Interviewer: The target is a copper-binding protein from Alphaproteobacteria, or possibly one domain of it: MNTFQKIVSGLALTAASGFMVAQPAFAHHSFAMFDQTQVSQKRQATVAEFRFTNPHSFVVVNVSEGGRSTRYVLECSSVNMMTHAGWRHNTLKAGDKVDIEFYPLRNGRPGGMLKTIKIPDGRTLSGW

The starting binder is a nanobody, numbered sequentially along its chain like the target: EVQLVESGGGLVQAGGSLRLSCVASGIDSDDFKMAWYRQPPGNERDWVATIYQEITEYADSVKGRFTVSRDNAKNTLYLQMNSLEPEDTATYYCWDIFDFIWGQGTLVTVSS

Co-folded model of the target and the binder:
């Protein structure tokens, strides 16, 4: 808790009967592992798994570059948010070819926070 | 390769406590995101808690009763479960989110 305002933190806490989302503070802490100042792009990635679940959904893809295949784990929003954004439980299946934009992990590992995905039917969906 | 092994499950009376452990091997860094999920008999896996660095999040059903923590020197994730209820009966899994790797689970049975 800290700096750019803060904090409340972990405190908002479940004690409140009304929804106590001090949303900016929680959102900031929830995304600490992602570098939202940069956008990475991968084209023609192959879906390995689509997990449509709460509190966050995930798209796992394999990206082939230079003869190497690298697995990227992309975090998405909740089922409710994704449904409102046009996702369904069967929007992706293993083997689908997709183009992705994502905010990378600060630690440099493959993966990140899904920004957008272009799916085989031609639509572009938001991960958040 | 990352492997996760859960332990600490067992039979406990309602109101009791258990501490689950998840030992990770193949990890050479403390920069990983971990979660606990549970699968009640005949049901899907439900989220329990997530930890990244010092940041923790909990499902509403376990807040105030469960605490997730980690010991980076031992590459071990813990789930302290207090005030257990029969509805907490499930197989508990740890999950390495960045690697997308699950453990094999440890069974917790809470008797009334």
């Amino acid at each position: 808790m800290n700096t750019f305002q803060k904090i409340v933190s972990g405190l908002a806490l479940t004690a409140a009967s009304g929804f106590m989302v001090a949303q900016p503070a929680f959102a900031h802490h929830s995304f600490a592992m992602f570098d939202q100042t940069q956008v990475s792009q991968k084209r023609q990635a192959t879906v390995a798994e689509f997990r449509f679940t709460n509190p966050h959904s995930f798209v796992v893809v394999n990206v082939s570059e230079g003869g190497r295949s690298t697995r990227y784990v992309l975090e998405c929003s909740s089922v409710n948010m994704m449904t409102h954004a046009g996702w369904r439980h069967n929007t992706l299946k293993a083997g689908d070819k997709v183009d992705i934009e994502f905010y990378p992990l600060r630690n440099g590992r493959p993966g990140g926070m899904l920004k957008t995905i272009k799916i085989p039917d031609g639509r572009t969906l938001s991960g958040w | 390769e990352v492997q996760l092994v859960e332990s600490g499950g067992g039979l406990v009376q309602a109101g009791g406590s258990l501490r689950l452990s998840c030992v990770a091997s193949g990890i050479d860094s403390d920069d990983f995101k971990m979660a606990w999920y549970r699968q009640p008999p005949g049901n899907e896996r439900d989220w329990v808690a997530t930890i990244y660095q010092e940041i923790t999040e909990y499902a509403d059903s376990v807040k105030g009763r469960f605490t997730v923590s980690r010991d980076n020197a031992k590459n071990t994730l813990y789930l302290q479960m207090n005030s257990l209820e029969p509805e907490d009966t499930a197989t508990y899994y740890c999950w390495d989110i960045f690697d997308f790797i699950w453990g094999q689970g440890t069974l917790v049975t809470v008797s009334s």

Where do they meet?

Designer: On a surface of strands, loops and a short helical stretch. The binder's CDR3 lies across the target's Phe58 and neighboring strand residues and reaches the loop bearing Arg109. CDR1 and CDR2 meet the target around His29, Met33, Glu75 and Asn107. All structures and changes in binding here are computed, not measured.

Interviewer: What would you anticipate from Ile55Glu + Phe100Leu?

Designer: A large predicted decline. In CDR3, Phe100 spans the target's Glu49, Arg51, Phe58, Val60 and Val73. Leucine keeps only the valines and adds Arg71. In CDR2, Ile55 rests against the target's His29, which glutamate only grazes, and the whole binder shifts. Losing the broad ring may be costly, but this step cannot separate the mutations.

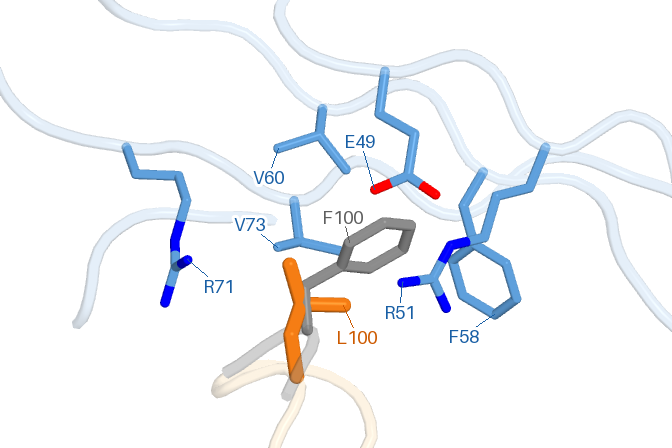
Phe100Leu near the target's Arg51, Phe58, Val60 and Val73, with the old side chain gray, the new one orange and target residues blue. Here and below, any dashes link polar atoms that lie close in one sampled model; the text counts only contacts that most of the models share.

Interviewer: Does a Tyr52Ile variant bind better or worse than the starting design?

Designer: Far worse, by prediction. Tyr52 in CDR2 lies against the target's Met33, and with isoleucine no reliable binding arrangement emerges. Methionine often nestles against aromatic faces, which a short branched side chain may be unable to replace.

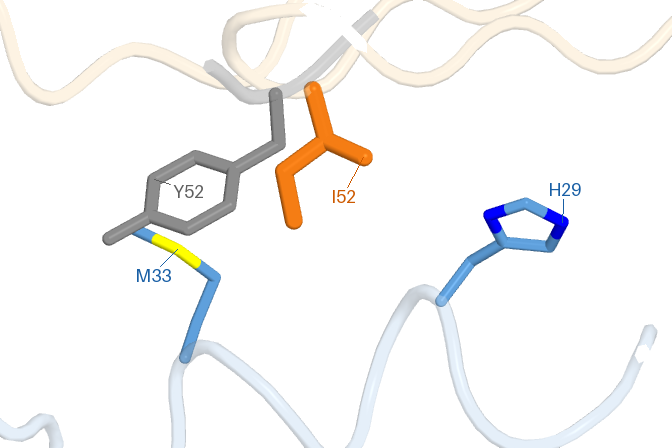
Tyr52Ile beside the target's His29 and Met33.

Interviewer: Is the binder improved by Phe100Val?

Designer: It appears not; predicted binding falls steeply, and the binder has no dependable placement. Valine is still hydrophobic, but probably too short to cover the strand surface around the target's Phe58 and Val60 as the ring does.

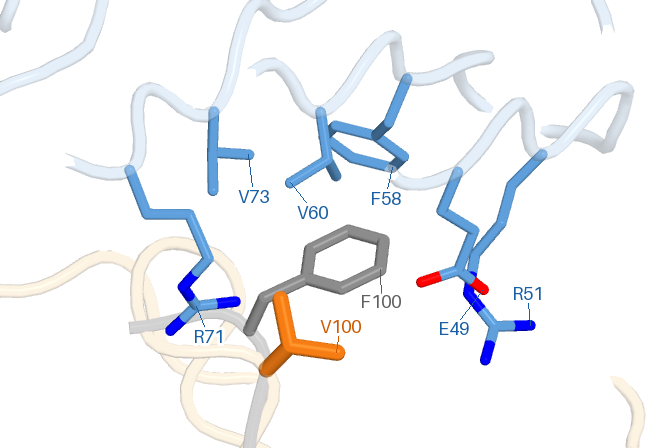
Phe100Val with the target's Arg51, Phe58, Val60 and Val73.

Interviewer: Does Asp99Ser reduce affinity?

Designer: No, it raises predicted affinity, making this the best design so far. Asp99 in CDR3 forms a salt bridge with the target's Arg109, which serine merely brushes. The neighboring Phe98 leaves Arg109 and gains the target's Phe34, Val73 and Glu75, while the binder's Trp102 loses the target's Arg51. My inference is that a small, neutral residue lets Phe98 settle better, which outweighs the salt bridge.

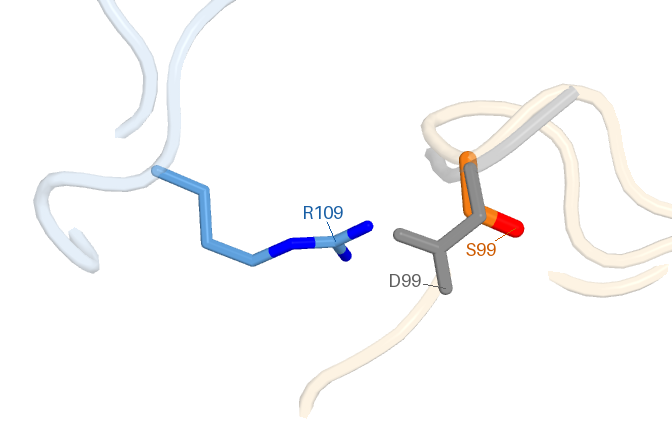
Asp99Ser beside the target's Arg109.

Interviewer: With Ser99 in place, would Phe32Trp + Phe98Tyr tighten or loosen the grip?

Designer: Loosen it, in the prediction. In CDR1, Trp32 leans on the target's Arg109, which Phe32 only skims. Tyr98 gains a hydrogen bond to the target's Glu75 but loses Gly112. Burying a hydroxyl can cost more than its bond returns, though either mutation could be responsible.

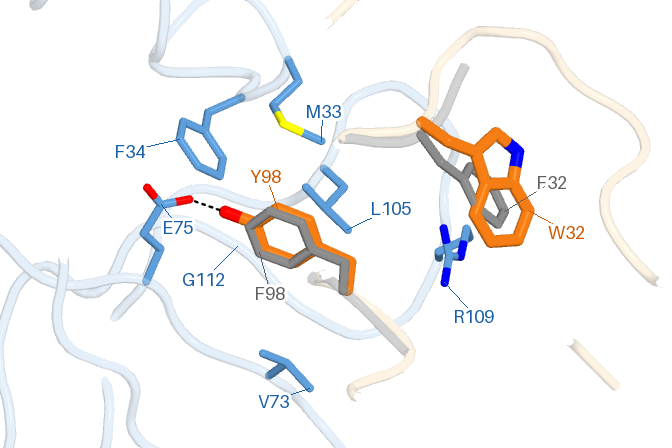
Phe32Trp + Phe98Tyr with the target's Met33, Glu75, Arg109 and Gly112.

Interviewer: What would you expect from Phe32Leu?

Designer: Essentially no change in predicted binding, so it is not kept. Leucine is as marginal against the target's Arg109 as phenylalanine, although the binder's Ile27 now reaches that arginine. The ring seems dispensable here.

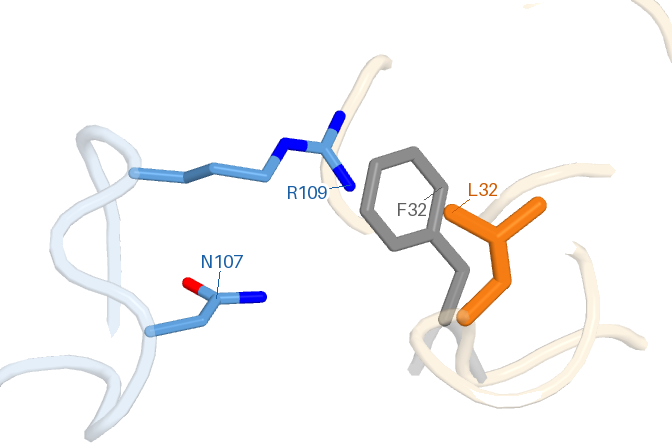
Phe32Leu near the target's Asn107 and Arg109.

Interviewer: Is Phe32Ile better or worse than the best design so far?

Designer: Much worse, as modelled. Isoleucine also just grazes the target's Arg109, but the binder's Phe98 slips back toward that arginine, giving up the target's Phe34, Val73 and Glu75. Unlike leucine, isoleucine branches next to the backbone, which may disturb how the loops sit together.

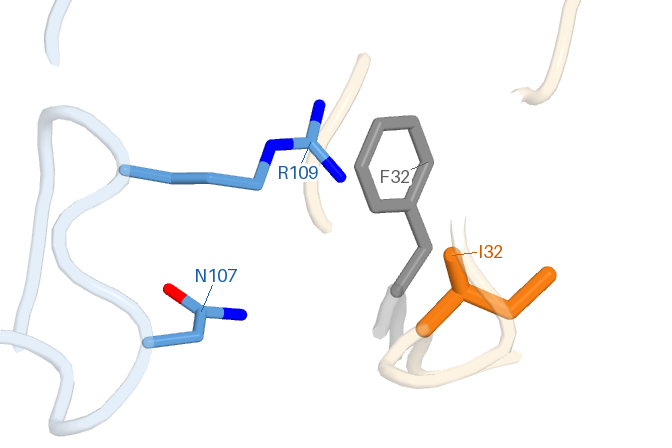
Phe32Ile near the target's Asn107 and Arg109.

Interviewer: Does Trp95Tyr improve the binder?

Designer: Apparently not; computed binding drops sharply. Trp95, at the base of CDR3, sits against the target's Phe58, and the tyrosine variant finds no convincing way to dock. Tryptophan's larger surface may be needed to cover Phe58 or support the binder's loop.

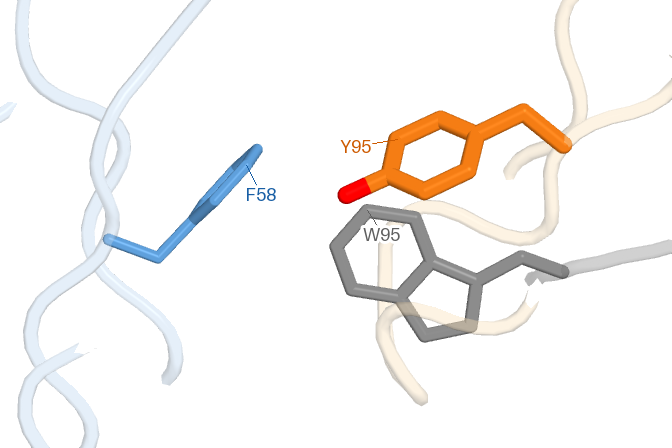
Trp95Tyr beside the target's Phe58.

Interviewer: Does Phe32Asp + Ser99Phe cost affinity?

Designer: Yes, a great deal of predicted affinity. Asp32 makes no lasting target contact, and Phe99 trades a light touch on the target's Arg109 for one on Arg71. The binder's Phe98 moves toward Arg109 and loses the target's Met33, Phe34 and Val73. That displacement plausibly explains the drop, whichever mutation causes it.

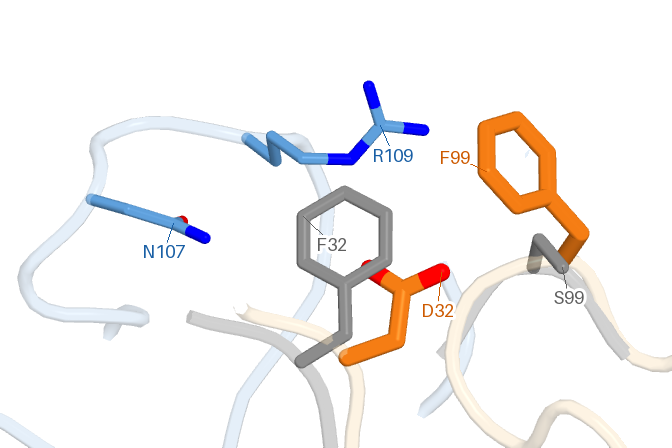
Phe32Asp + Ser99Phe near the target's Asn107 and Arg109.

Interviewer: Would Phe32Leu + Ile55Glu tighten or loosen the grip?

Designer: The prediction is a tighter grip, and both mutations join the best design so far. Leu32 still only skims the target's Arg109. Glu55 keeps isoleucine's contact with the target's His29 and adds a hydrogen bond to it. Since Phe32Leu alone is neutral, Glu55 is the likelier source of the gain. That also casts suspicion on Phe100Leu in the first step, although the background differs.

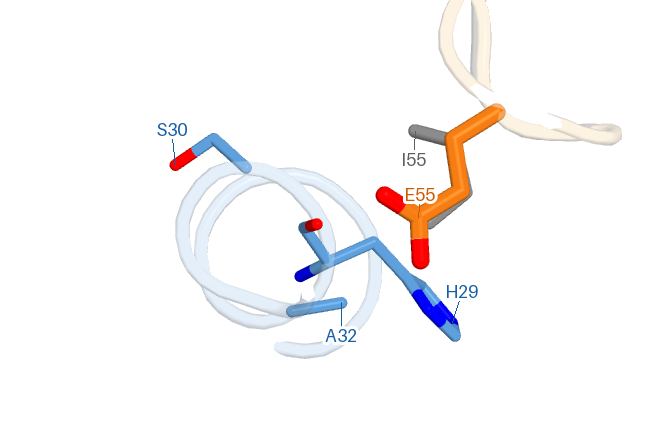
Ile55Glu with the target's His29, Ser30 and Ala32.

Interviewer: What do you anticipate from Glu55Gln?

Designer: About the same predicted binding, so Glu55 stays. Glutamine gives up the target's His29, hydrogen bond included, and lies against Ser30 instead. Neither the charge nor that bond appears essential; this spot may simply suit a long polar side chain.

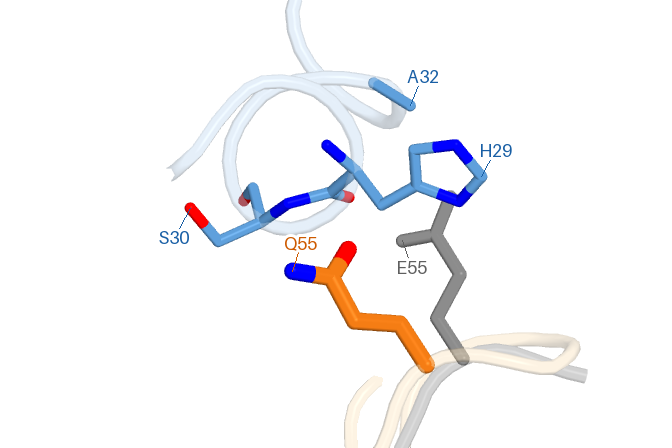
Glu55Gln with the target's His29, Ser30 and Ala32.

Interviewer: Would a Ser99Trp variant bind better or worse?

Designer: It is predicted to bind far worse. Ser99 now sits lightly against the target's Arg71, Val73 and Arg109, and tryptophan leaves the complex without a trustworthy arrangement. Together with the earlier step containing Phe99, this suggests there is little room for bulk.

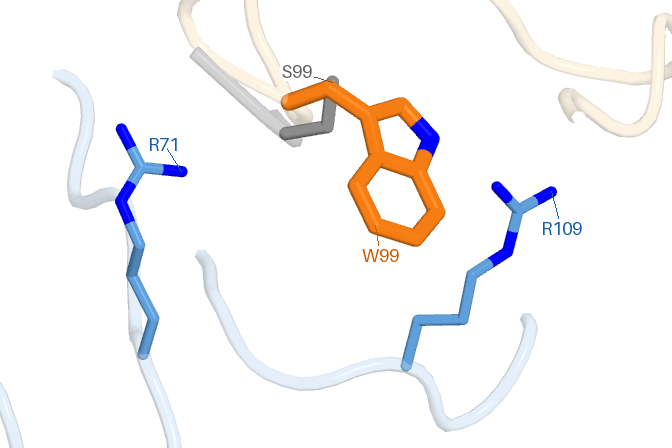
Ser99Trp near the target's Arg71 and Arg109.

Interviewer: Is Lys33His an improvement?

Designer: It seems not; modelled binding is much weaker. Lys33 in CDR1 lies along the target's Met33 and forms a salt bridge with Glu75. Histidine, shorter and mostly uncharged, keeps only the methionine contact. The binder's Asp31, Tyr52 and Phe98 also lose their holds on the target's Asn107, Ala32 and Met33, respectively, so the lysine may help position its neighbors.

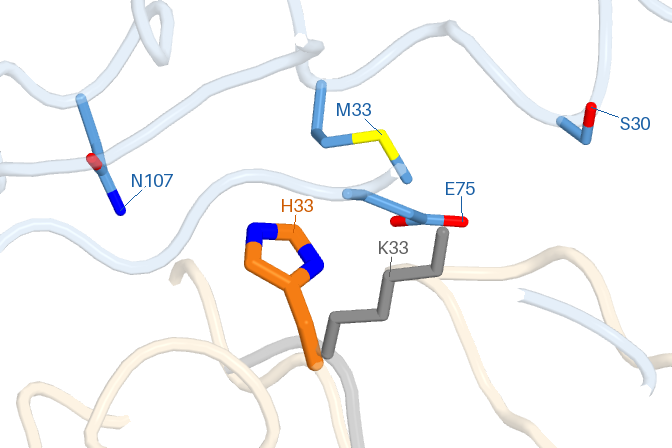
Lys33His with the target's Met33, Glu75 and Asn107.

Interviewer: Does Asp31His lower affinity?

Designer: Yes, the expected affinity falls. Asp31 in CDR1 nestles against the target's Asn107 and hydrogen-bonds to it, whereas histidine only brushes Asn107 and Met33. A compact carboxylate probably makes a better partner for the asparagine's amide.

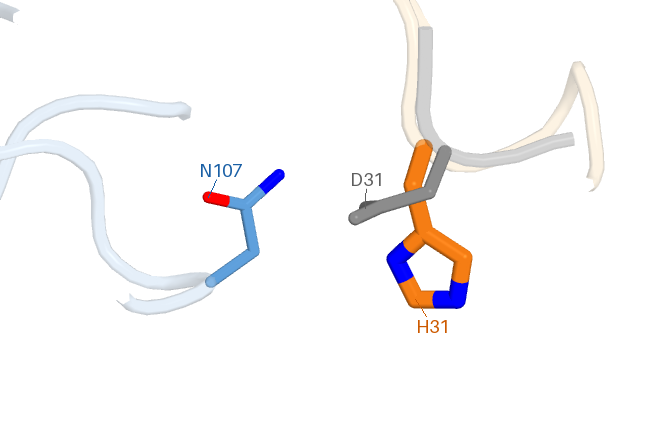
Asp31His beside the target's Asn107.

Interviewer: Would Tyr52Trp tighten or loosen the grip?

Designer: Tighten it, by prediction, so Trp52 enters the best design so far. Both rings contact the target's Ala32 and Met33, so no new partner explains the gain. Tryptophan may cover the same nonpolar patch more fully, consistent with the poor showing of isoleucine.

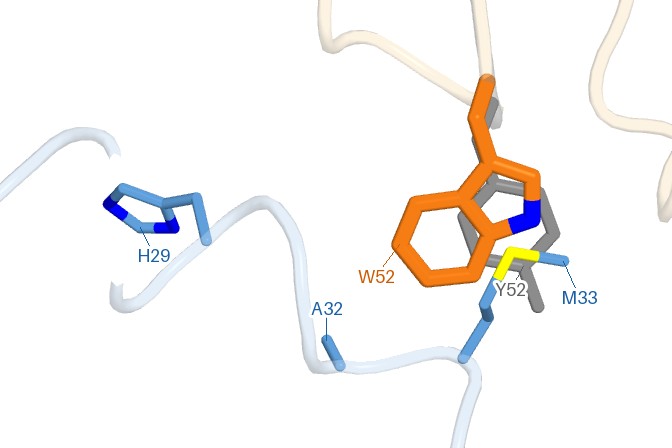
Tyr52Trp with the target's His29, Ala32 and Met33.

Interviewer: What outcome would you expect from Asp96Lys?

Designer: A steep decline in computed binding, with no well-defined complex. In this design, Asp96 in CDR3 forms a salt bridge with the target's Arg109. Lysine removes that pairing and probably brings like charges together.

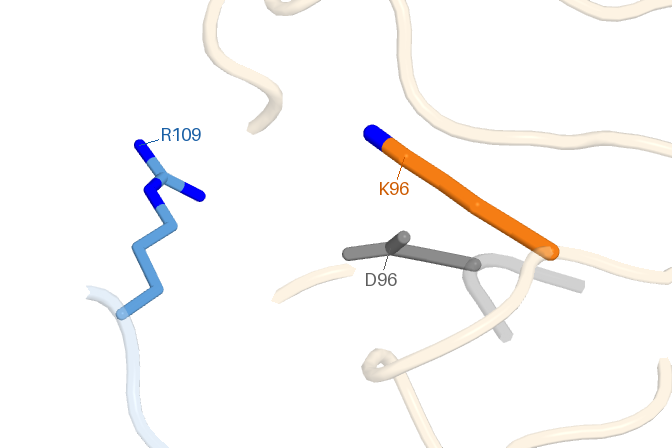
Asp96Lys beside the target's Arg109.

Interviewer: How does Phe98Ser compare with the best design so far?

Designer: Its predicted binding is far worse. Phe98 fills a pocket lined by the target's Met33, Phe34, Val73, Glu75, Leu105 and Gly112. Serine makes only glancing contact with Val73 and Arg109, presumably leaving that largely hydrophobic space empty.

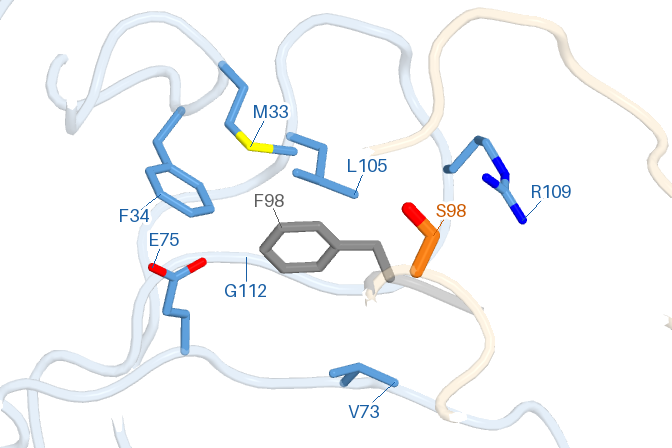
Phe98Ser with the target's Met33, Phe34, Val73, Leu105 and Arg109.

Interviewer: Does the binder benefit from Trp52Tyr + Phe98Leu?

Designer: It appears not; the predicted loss is large. Tyr52 keeps the target's Ala32 and Met33 but undoes an earlier gain. Leu98 reaches only the target's Met33 and Leu105, losing the rest of the pocket. Both mutations probably contribute, and the lost contacts suggest leucine is too small there.

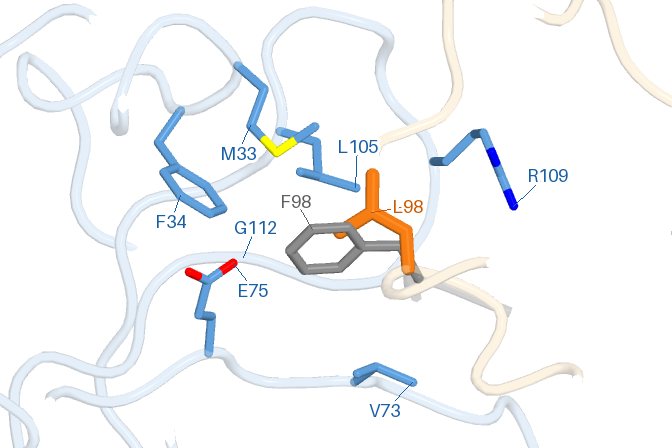
Phe98Leu with the target's Met33, Phe34, Val73 and Leu105.

Interviewer: Does Phe98Tyr + Phe100Asn reduce affinity?

Designer: Yes, it lowers predicted affinity. Tyr98 stays in the pocket and hydrogen-bonds to the target's Glu75, while Asn100 retains only Val73 from the surface phenylalanine covers. That lost coverage is a plausible cause, though neither mutation is isolated. The contacts do not explain why this drop is milder than the earlier one with Phe100Val.

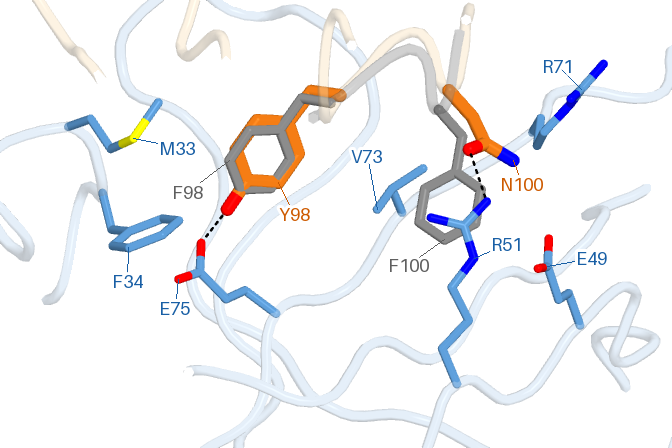
Phe98Tyr + Phe100Asn with the target's Phe34, Arg51, Val73 and Glu75.

Interviewer: Which design comes out best overall?

Designer: The one carrying Phe32Leu + Tyr52Trp + Ile55Glu + Asp99Ser. It is predicted to bind far better than the start, with a confidently modelled interface. Its sequence is: EVQLVESGGGLVQAGGSLRLSCVASGIDSDDLKMAWYRQPPGNERDWVATIWQEETEYADSVKGRFTVSRDNAKNTLYLQMNSLEPEDTATYYCWDIFSFIWGQGTLVTVSS

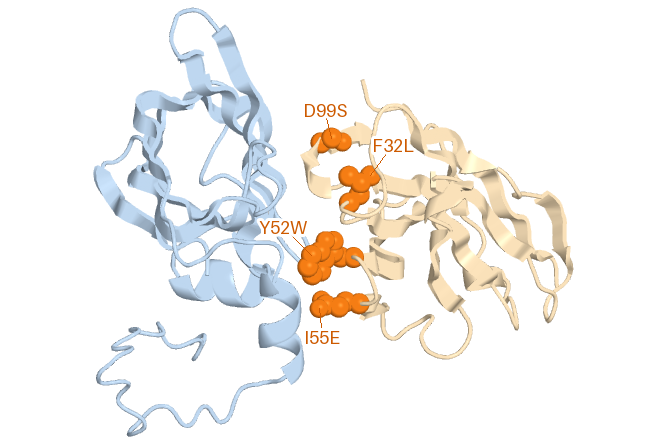
The whole final complex, with the target pale blue, the binder pale orange and the side chains that differ from the start as orange spheres.

Interviewer: What does this target want from a binder?

Designer: The predictions favor an aromatic core: Phe98 in the pocket around the target's Met33, Phe34 and Leu105, Phe100 across the strands at Phe58 and Val60, Trp95 against Phe58, and Trp52 over Ala32 and Met33. The binder's Trp47 and Ile97 also touch the target's Pro55 and Phe58, respectively, but neither is varied.

Around that core, they favor Lys33 paired with the target's Glu75 and Asp96 with its Arg109. Binder position 55 suits glutamate or glutamine near the target's His29 and Ser30, position 99 suits a small serine, and position 32 accepts leucine or phenylalanine. Aspartate is preferred to histidine at 31, although its bond to the target's Asn107 is not evident in the final model.

They argue against shrinking the core aromatics, putting bulk at 99 or isoleucine at 32, and breaking the salt bridges from 33 and 96. An extra polar bond is not automatically a predicted gain: the binder does better without the Asp99 salt bridge, and neither variant with a Tyr98 hydrogen bond improves it.